# Shaping a minibinder for a phage baseplate plug protein

Target, a phage baseplate plug family protein from Methylobacteriaceae (possibly a single domain): MSVYTIALSGRPERFQVMLHSITYTFRLIYCDTDQGGWMLDIGDPQGTPILCGIPLLPGQNLIGQHQHLDIGGEGAGLYCKTVSGEPPNAFNLSDATLIFVEGGTDAAIG

Starting design, a 67-residue minibinder: MREDDVLYDNSRGERFTFSELRELGLSEEEIEEAIRLVIENGLDRYIFPFRDPNGNDQVVSIPKKED

Modelled complex:
Amino acid sequence: MSVYTIALSGRPERFQVMLHSITYTFRLIYCDTDQGGWMLDIGDPQGTPILCGIPLLPGQNLIGQHQHLDIGGEGAGLYCKTVSGEPPNAFNLSDATLIFVEGGTDAAIG
Amino acid sequence: MREDDVLYDNSRGERFTFSELRELGLSEEEIEEAIRLVIENGLDRYIFPFRDPNGNDQVVSIPKKED
């Protein structure tokens, strides 16, 4: 089982990341509404959407309700960790970290 | 590409230069390919895992050039 820590720039950004030997396009955007926040979009290497509008909520497996999509491989988890334990605001996303947990040999977090 | 450019940020406590990444086993060709993908796909960065010589799992982030 492997765990990878992905630091965030603190800005809206679009990057590619290789998870379990599969490349994904990640896009972070801030939804400036009364109930908005940082959202994560996940796409294939060409940017075609796979799963969009994922709120960055600490303590939850961000892809756990979407296991059928096999993001990062079977049984994988993706988590957001913040210093405060609360969702990041418009100004402190740089204090947040994404944590990817490979599945396939250990699904205990999942 | 400059030898002392920071190419990797393992969370908030660690940063690597291009030369340090080469010492960890990344080839110039791998780094240049990642930079090319960043430019061609309009990305802010390209991120991939590797295992350093100490056996630790690390994540390399290759950013777009900023000025």

The site lay near the target's N-terminus. It took in strand residues S2 to I6, E13 to L19, T23 and T25, with M1, A7 to S9 and H20 in loops. All structures and outcomes here were predicted by computer, and none was checked experimentally.

Every mutation was in the binder, and each variant was compared with the reference, meaning the best design up to that point. The first reference was the starting design, which the model could not place reliably on the target.

## Binder loop 41–45 and the strands around it

Given D9->G in the first strand and the loop mutations L43->Y and E66->R, the variant was expected to fall short of the reference in binding. Glycine tends to destabilize strands, but neither design had a dependable placement, so no contact could explain the loss.

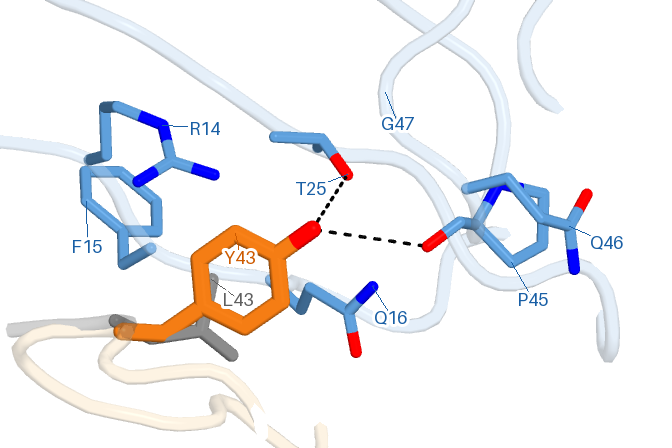
L43->Y near target R14, F15, Q16 and T25, with the old side chain gray, the new one orange and target residues blue. The close-ups each come from a single predicted structure, whose polar contacts are dashed; the description keeps to bonds found in a majority of the models.

The variant with L43->A, D44->E and E66->I, all in loops, was predicted to have lower affinity. It trimmed one hydrophobic side chain, lengthened an acid and removed a charge. Its position on the target remained uncertain, as did the cause.

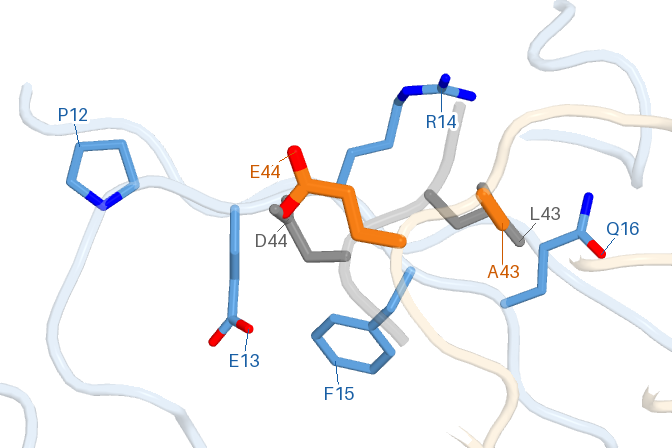
D44->E and L43->A near target P12 to Q16.

Compared with the reference, D9->L, the loop mutation R12->K and D44->E produced about equivalent predicted binding. Contacts did emerge: binder E44 lay against target E13 and made a backbone hydrogen bond with target R14, while binder L9 and K12 had no lasting contact. Two neighbouring acids may have offset the benefit of that bond. The starting design stayed the reference.

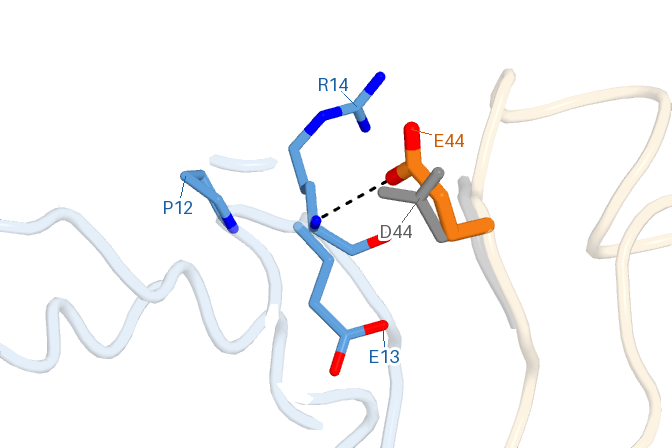
D44->E beside target P12, E13 and R14.

With N41->F and D44->P in the loop and P49->N in the second strand, the binder was expected to bind worse. No reliable complex formed. Proline lacks a backbone NH, so at position 44 it may have hindered pairing with the target, although this was not tested alone.

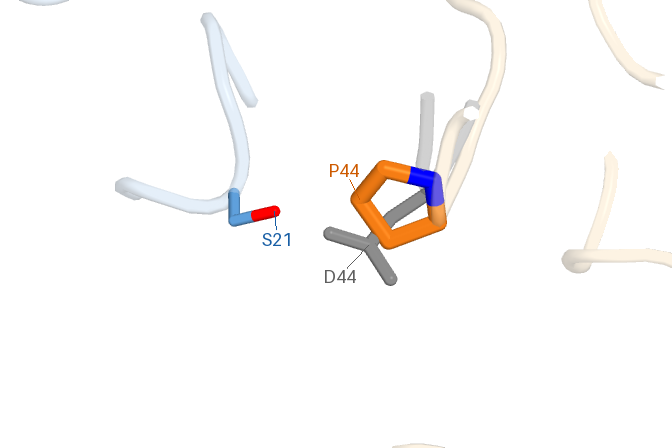
D44->P near target S21, with the old binder laid onto the new pose.

R45->E in the loop, with Y46->Q and F48->M in the second strand, rendered the binder less potent in the prediction. These mutations reversed a charge and removed two aromatic rings, but without a settled placement their effects could not be traced.

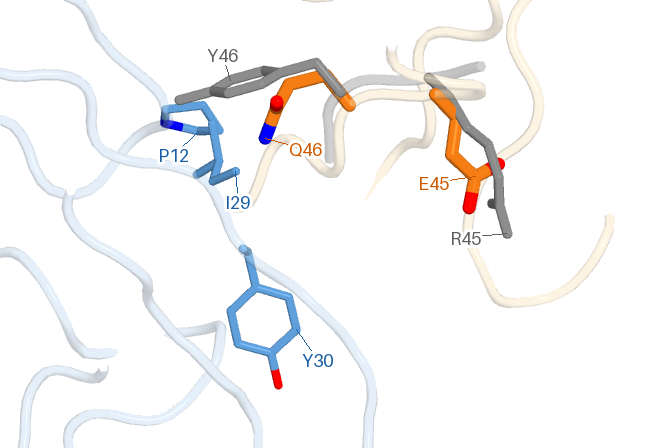
R45->E and Y46->Q near target P12, I29 and Y30, with the old binder laid onto the new pose.

The predicted effect of D44->L, R45->E and the third-strand mutation Q58->R was weaker binding. The loop lost its aspartate and arginine in exchange for a hydrophobic residue and a new acid. Again there were no trustworthy contacts to interpret.

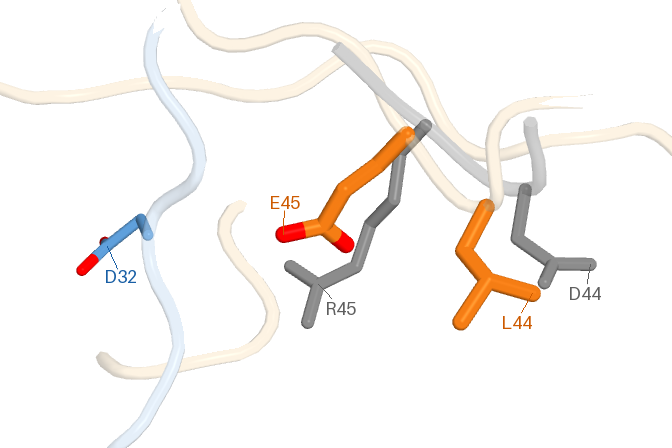
R45->E and D44->L near target D32, with the old binder laid onto the new pose.

Given D9->K, L43->A and R45->M, the variant was expected to bind less well than the reference. Its placement was also unresolved. Every replacement of binder R45 so far had accompanied a loss, which hinted at a role for arginine, though other mutations were always present.

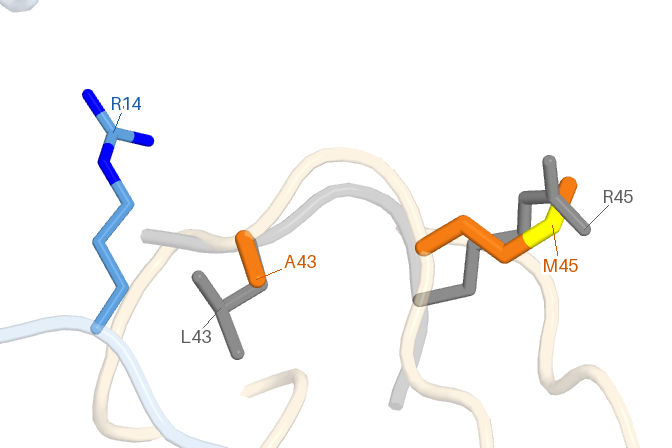
R45->M and L43->A near target R14, with the old binder laid onto the new pose.

## The second strand and the target's strand edge

The variant combining L43->N, I47->F in the second strand and V59->A in the third was predicted to have reduced affinity. It made one hydrophobic position polar, enlarged another and shrank a third. The model found no convincing complex to show which mattered.

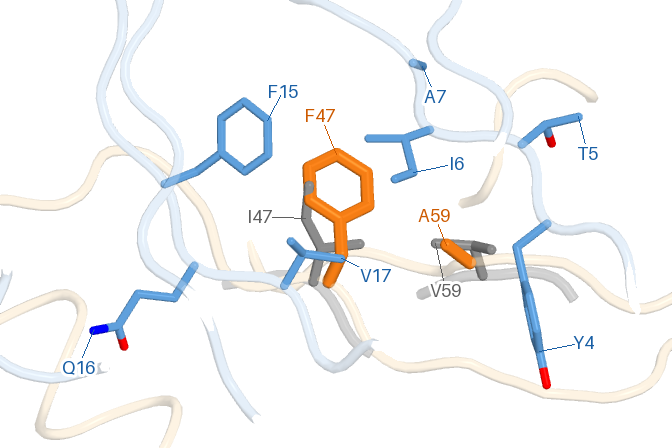
I47->F and V59->A near target Y4 to A7 and F15 to V17.

Compared with the reference, P49->A alone produced far tighter predicted binding. The binder now had a defined position, with its A49 resting on target Y4 and forming a backbone hydrogen bond with target M18. Binder I47 paired with the backbone of target Q16 and M18, so the second strand effectively extended the target's sheet.

Proline had probably interrupted this pairing, since it kinks strands and cannot donate a backbone hydrogen bond. Alanine restored the NH while adding only a methyl group. The earlier asparagine also had an NH, but it was larger and came with two other mutations. P49->A was carried forward into the new reference.

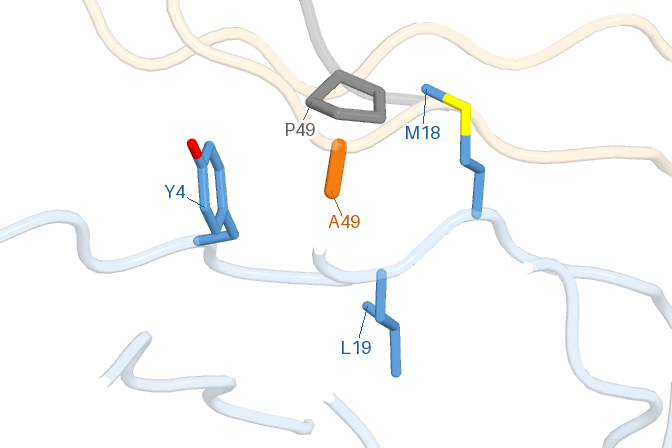
P49->A beside target Y4, M18 and L19.

With I47->L, F48->I and A49->N, all in the second strand, the binder was expected to bind worse. Binder L47 reached target I6 as well as F15 and V17, but lost the backbone bond to M18. Binder I48 gave up the phenylalanine's packing on that methionine, and N49 replaced backbone pairing with a side-chain bond to its backbone. Binder Y46 also lost contact with target M18 and T23. Although binder G42 gained a bond to target R14, the strand seemed to have frayed around target M18.

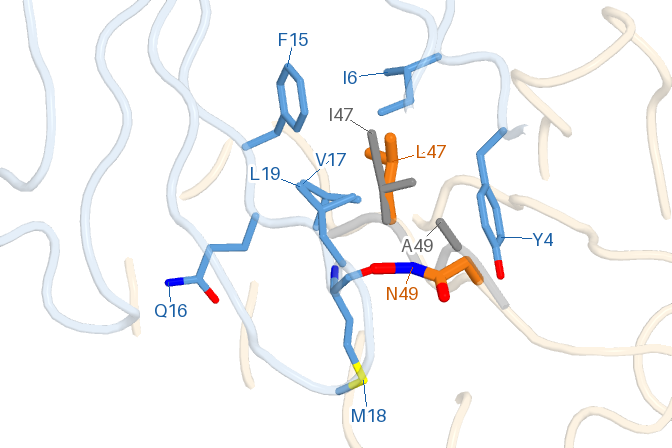
I47->L and A49->N beside target Y4, I6 and F15 to L19.

F50->Y and R51->G in the second strand, with V59->I in the third, rendered the binder far less potent in the prediction, and its placement became unreliable. In the reference, binder R51 had hydrogen-bonded to target M1, S2 and Y4, while binder V59 lay against Y4 and F50 only grazed it. Glycine removed the side-chain bonds and may have loosened the strand, but the added tyrosine hydroxyl could also have been responsible.

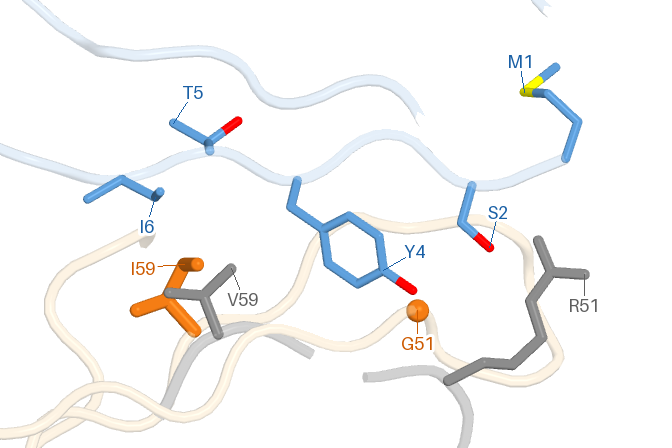
V59->I and R51->G near target M1, S2 and Y4 to I6.

## Side chains around target F15 and Q16

The predicted effect of L37->Q in the second helix, L43->F in the loop and P63->A in the third strand was stronger binding. Binder Q37 settled against target Q16, which leucine had only brushed. Binder F43 kept the leucine's contacts with target R14, F15 and Q16 and also reached T25. Position 63 made no persistent contact before or after.

The broader ring and the better-matched polar glutamine plausibly outweighed two losses: binder Y46's packing on target M18 and binder D57's bond to the backbone of target V3. No mutation could be credited alone, and all three entered the reference.

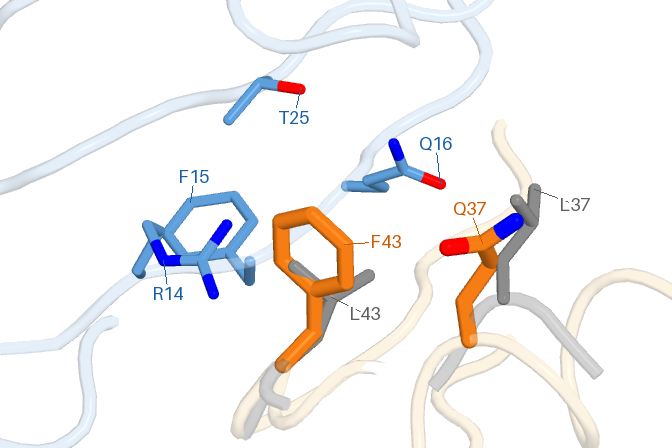
L43->F and L37->Q beside target R14, F15, Q16 and T25.

Given M1->S at the binder's N-terminus, I47->V and the third-strand mutation S61->T, the variant was expected to surpass the reference. Binder V47 covered target F15 and V17 and paired with Q16 and M18, just as isoleucine had, and binder positions 1 and 61 stayed clear of the interface. The contacts therefore did not explain the gain, though valine and threonine are both β-branched and suit strands. This variant became the reference.

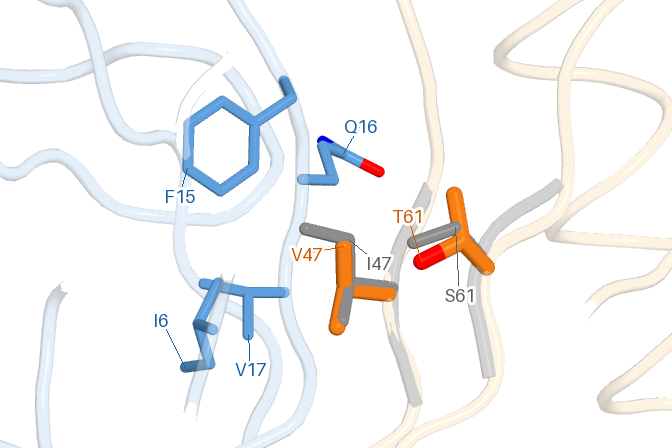
I47->V and S61->T, with target I6, F15, Q16 and V17.

## The third strand and the target's N-terminus

The variant with E33->Y in the second helix and D57->P and V59->I in the third strand was predicted to roughly preserve affinity. Binder Y33 only skimmed the target, and I59 met target Y4 as valine had. Binder P57 kept Y4 but lost the aspartate's bond and packing with target S2. Among other shifts, binder R51 gained a salt bridge to target E102, while binder N41 lost its bond to target R14. The reference was retained. Since I59 was tolerated here, it was an unlikely sole cause of the earlier large loss.

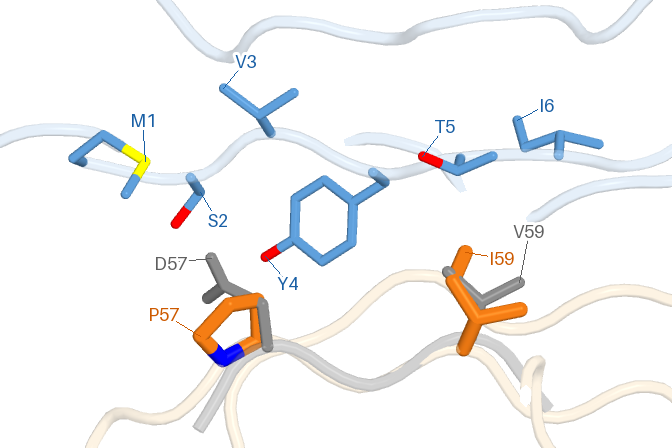
D57->P and V59->I beside target M1 to I6.

Compared with the reference, D57->P alone produced about equivalent predicted binding and was not kept. The contacts with target S2 again disappeared, and the salt bridge from binder R51 to target E102 again formed, perhaps in compensation. Proline was thus tolerated at this position, where no backbone pairing with the target was lost.

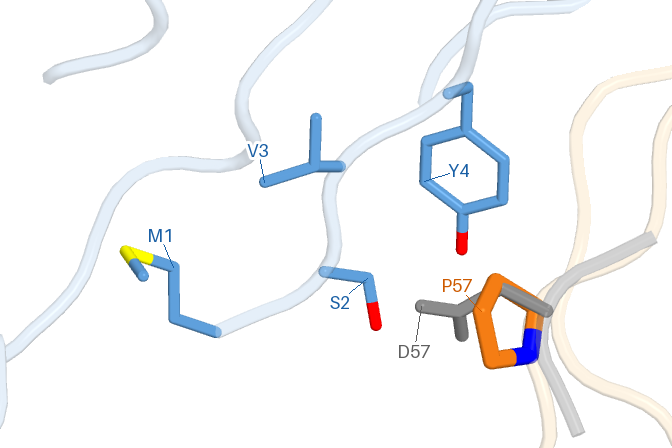
D57->P beside target M1, S2, V3 and Y4.

With D57->P, Q58->R and E66->P, the binder was expected to bind about equally well. The same trade of target S2 for E102 occurred, and binder N41 lost its bond to target R14. Binder R58, like the glutamine, only grazed target Y4, and position 66 stayed out of contact, which probably explained their tolerance. The reference was unchanged.

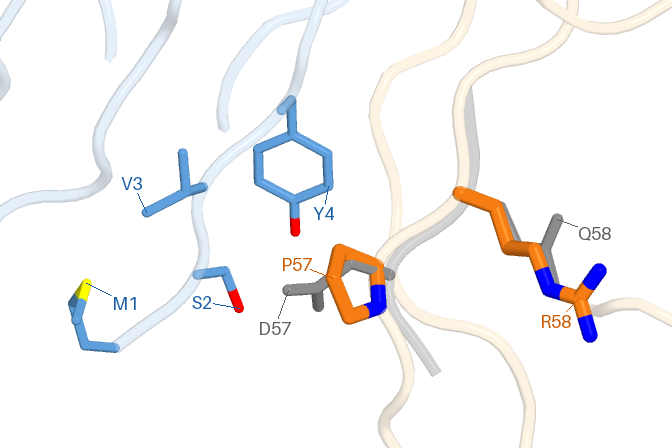
D57->P and Q58->R beside target M1 to Y4.

## The loop and second strand along target E13 to M18

F43->M, R45->L and F50->Y rendered the binder far less potent in the prediction, leaving no dependable complex. Binder R45 had formed a salt bridge with target E13, bonded to the backbone of A7 and lain against F15. Leucine could supply neither polar interaction, and methionine removed the ring that had reached target T25. F50->Y had now appeared in two large losses despite the phenylalanine's marginal contact, so it too remained a suspect.

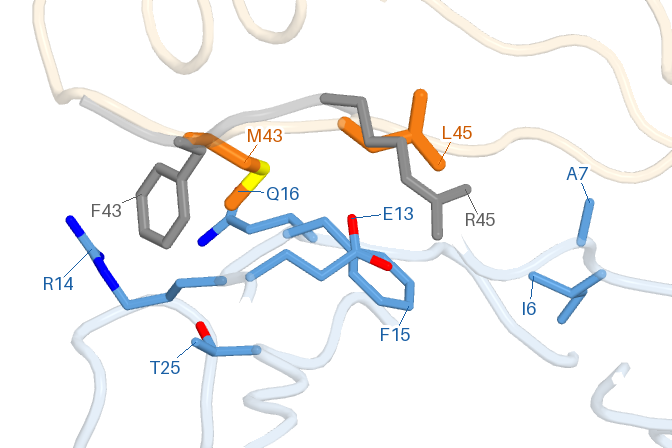
R45->L and F43->M near target A7, E13 to Q16 and T25, with the variant laid onto the earlier design's pose.

The predicted effect of the loop mutation L26->G with F48->Y and A49->V was much weaker binding. All three positions lost target M18: a light touch from binder L26, packing from F48 and the backbone bond from A49. Binder V49 still met target Y4, but its branched side chain may have pushed the strands apart. Binder N41 and D44 also lost contacts, and new ones from binder Q37 to target Q16 and binder Y46 to target M18 did not appear to compensate.

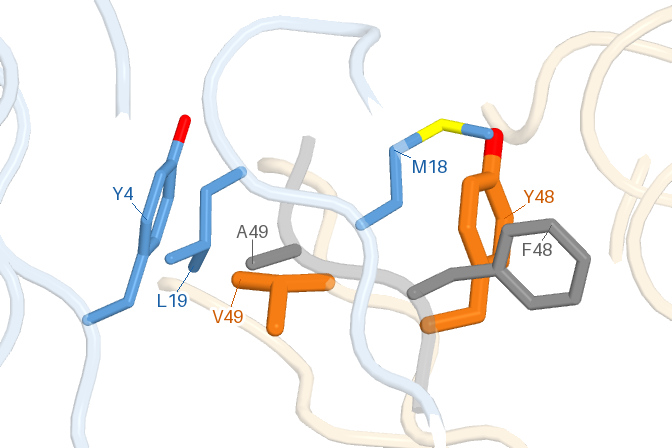
A49->V and F48->Y beside target Y4, M18 and L19.

Given D44->Y, V47->I and A49->Y, the variant was expected to fall far short of the reference, and it could no longer be placed reliably. Binder D44 had bonded to the backbone of target R14 through both its main chain and its side chain. Isoleucine had worked at position 47 before, so the tyrosines were the likelier causes, either by disrupting those bonds or by crowding the space near target Y4.

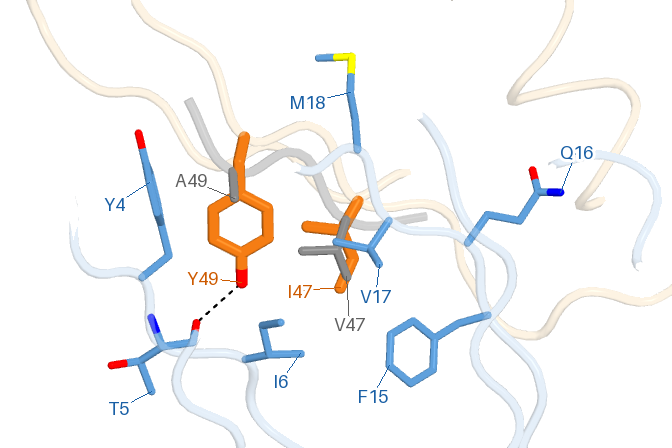
V47->I and A49->Y near target Y4 to I6 and F15 to M18.

## The whole interface

The best design carried M1->S, L37->Q, L43->F, I47->V, P49->A, S61->T and P63->A. It had a confidently modelled interface and was predicted to bind far better than the starting design.

Its sequence: SREDDVLYDNSRGERFTFSELRELGLSEEEIEEAIRQVIENGFDRYVFAFRDPNGNDQVVTIAKKED

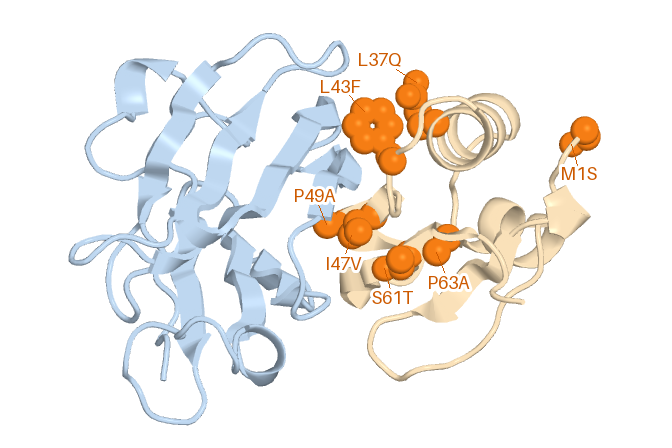
The final complex, with the target pale blue, the binder pale orange and the side chains that differ from the start as orange spheres.

Above all, the predictions favored unbroken backbone pairing of binder positions 44, 45, 47 and 49 with target R14, Q16 and M18. They preferred a small alanine at 49 beside target Y4, a β-branched hydrophobic residue at 47 over F15 and V17, and phenylalanine at 48 against M18.

Around that strand, the favored binder had phenylalanine at 43 reaching target T25, glutamine at 37 on Q16, an acid at 44 beside R14 and arginine at 45 facing E13. Tyrosine at 46 bonded to target T23, arginine at 51 bonded to S2, and valine or isoleucine at 59 covered Y4. Binder positions 57, 58 and 66 were more forgiving.

The predictions argued most clearly against proline at 49. With less certainty, because the mutations came in groups, they also disfavored larger side chains there, loss of the arginines at 45 and 51, tyrosine at 50, and changes that weakened contact with target M18.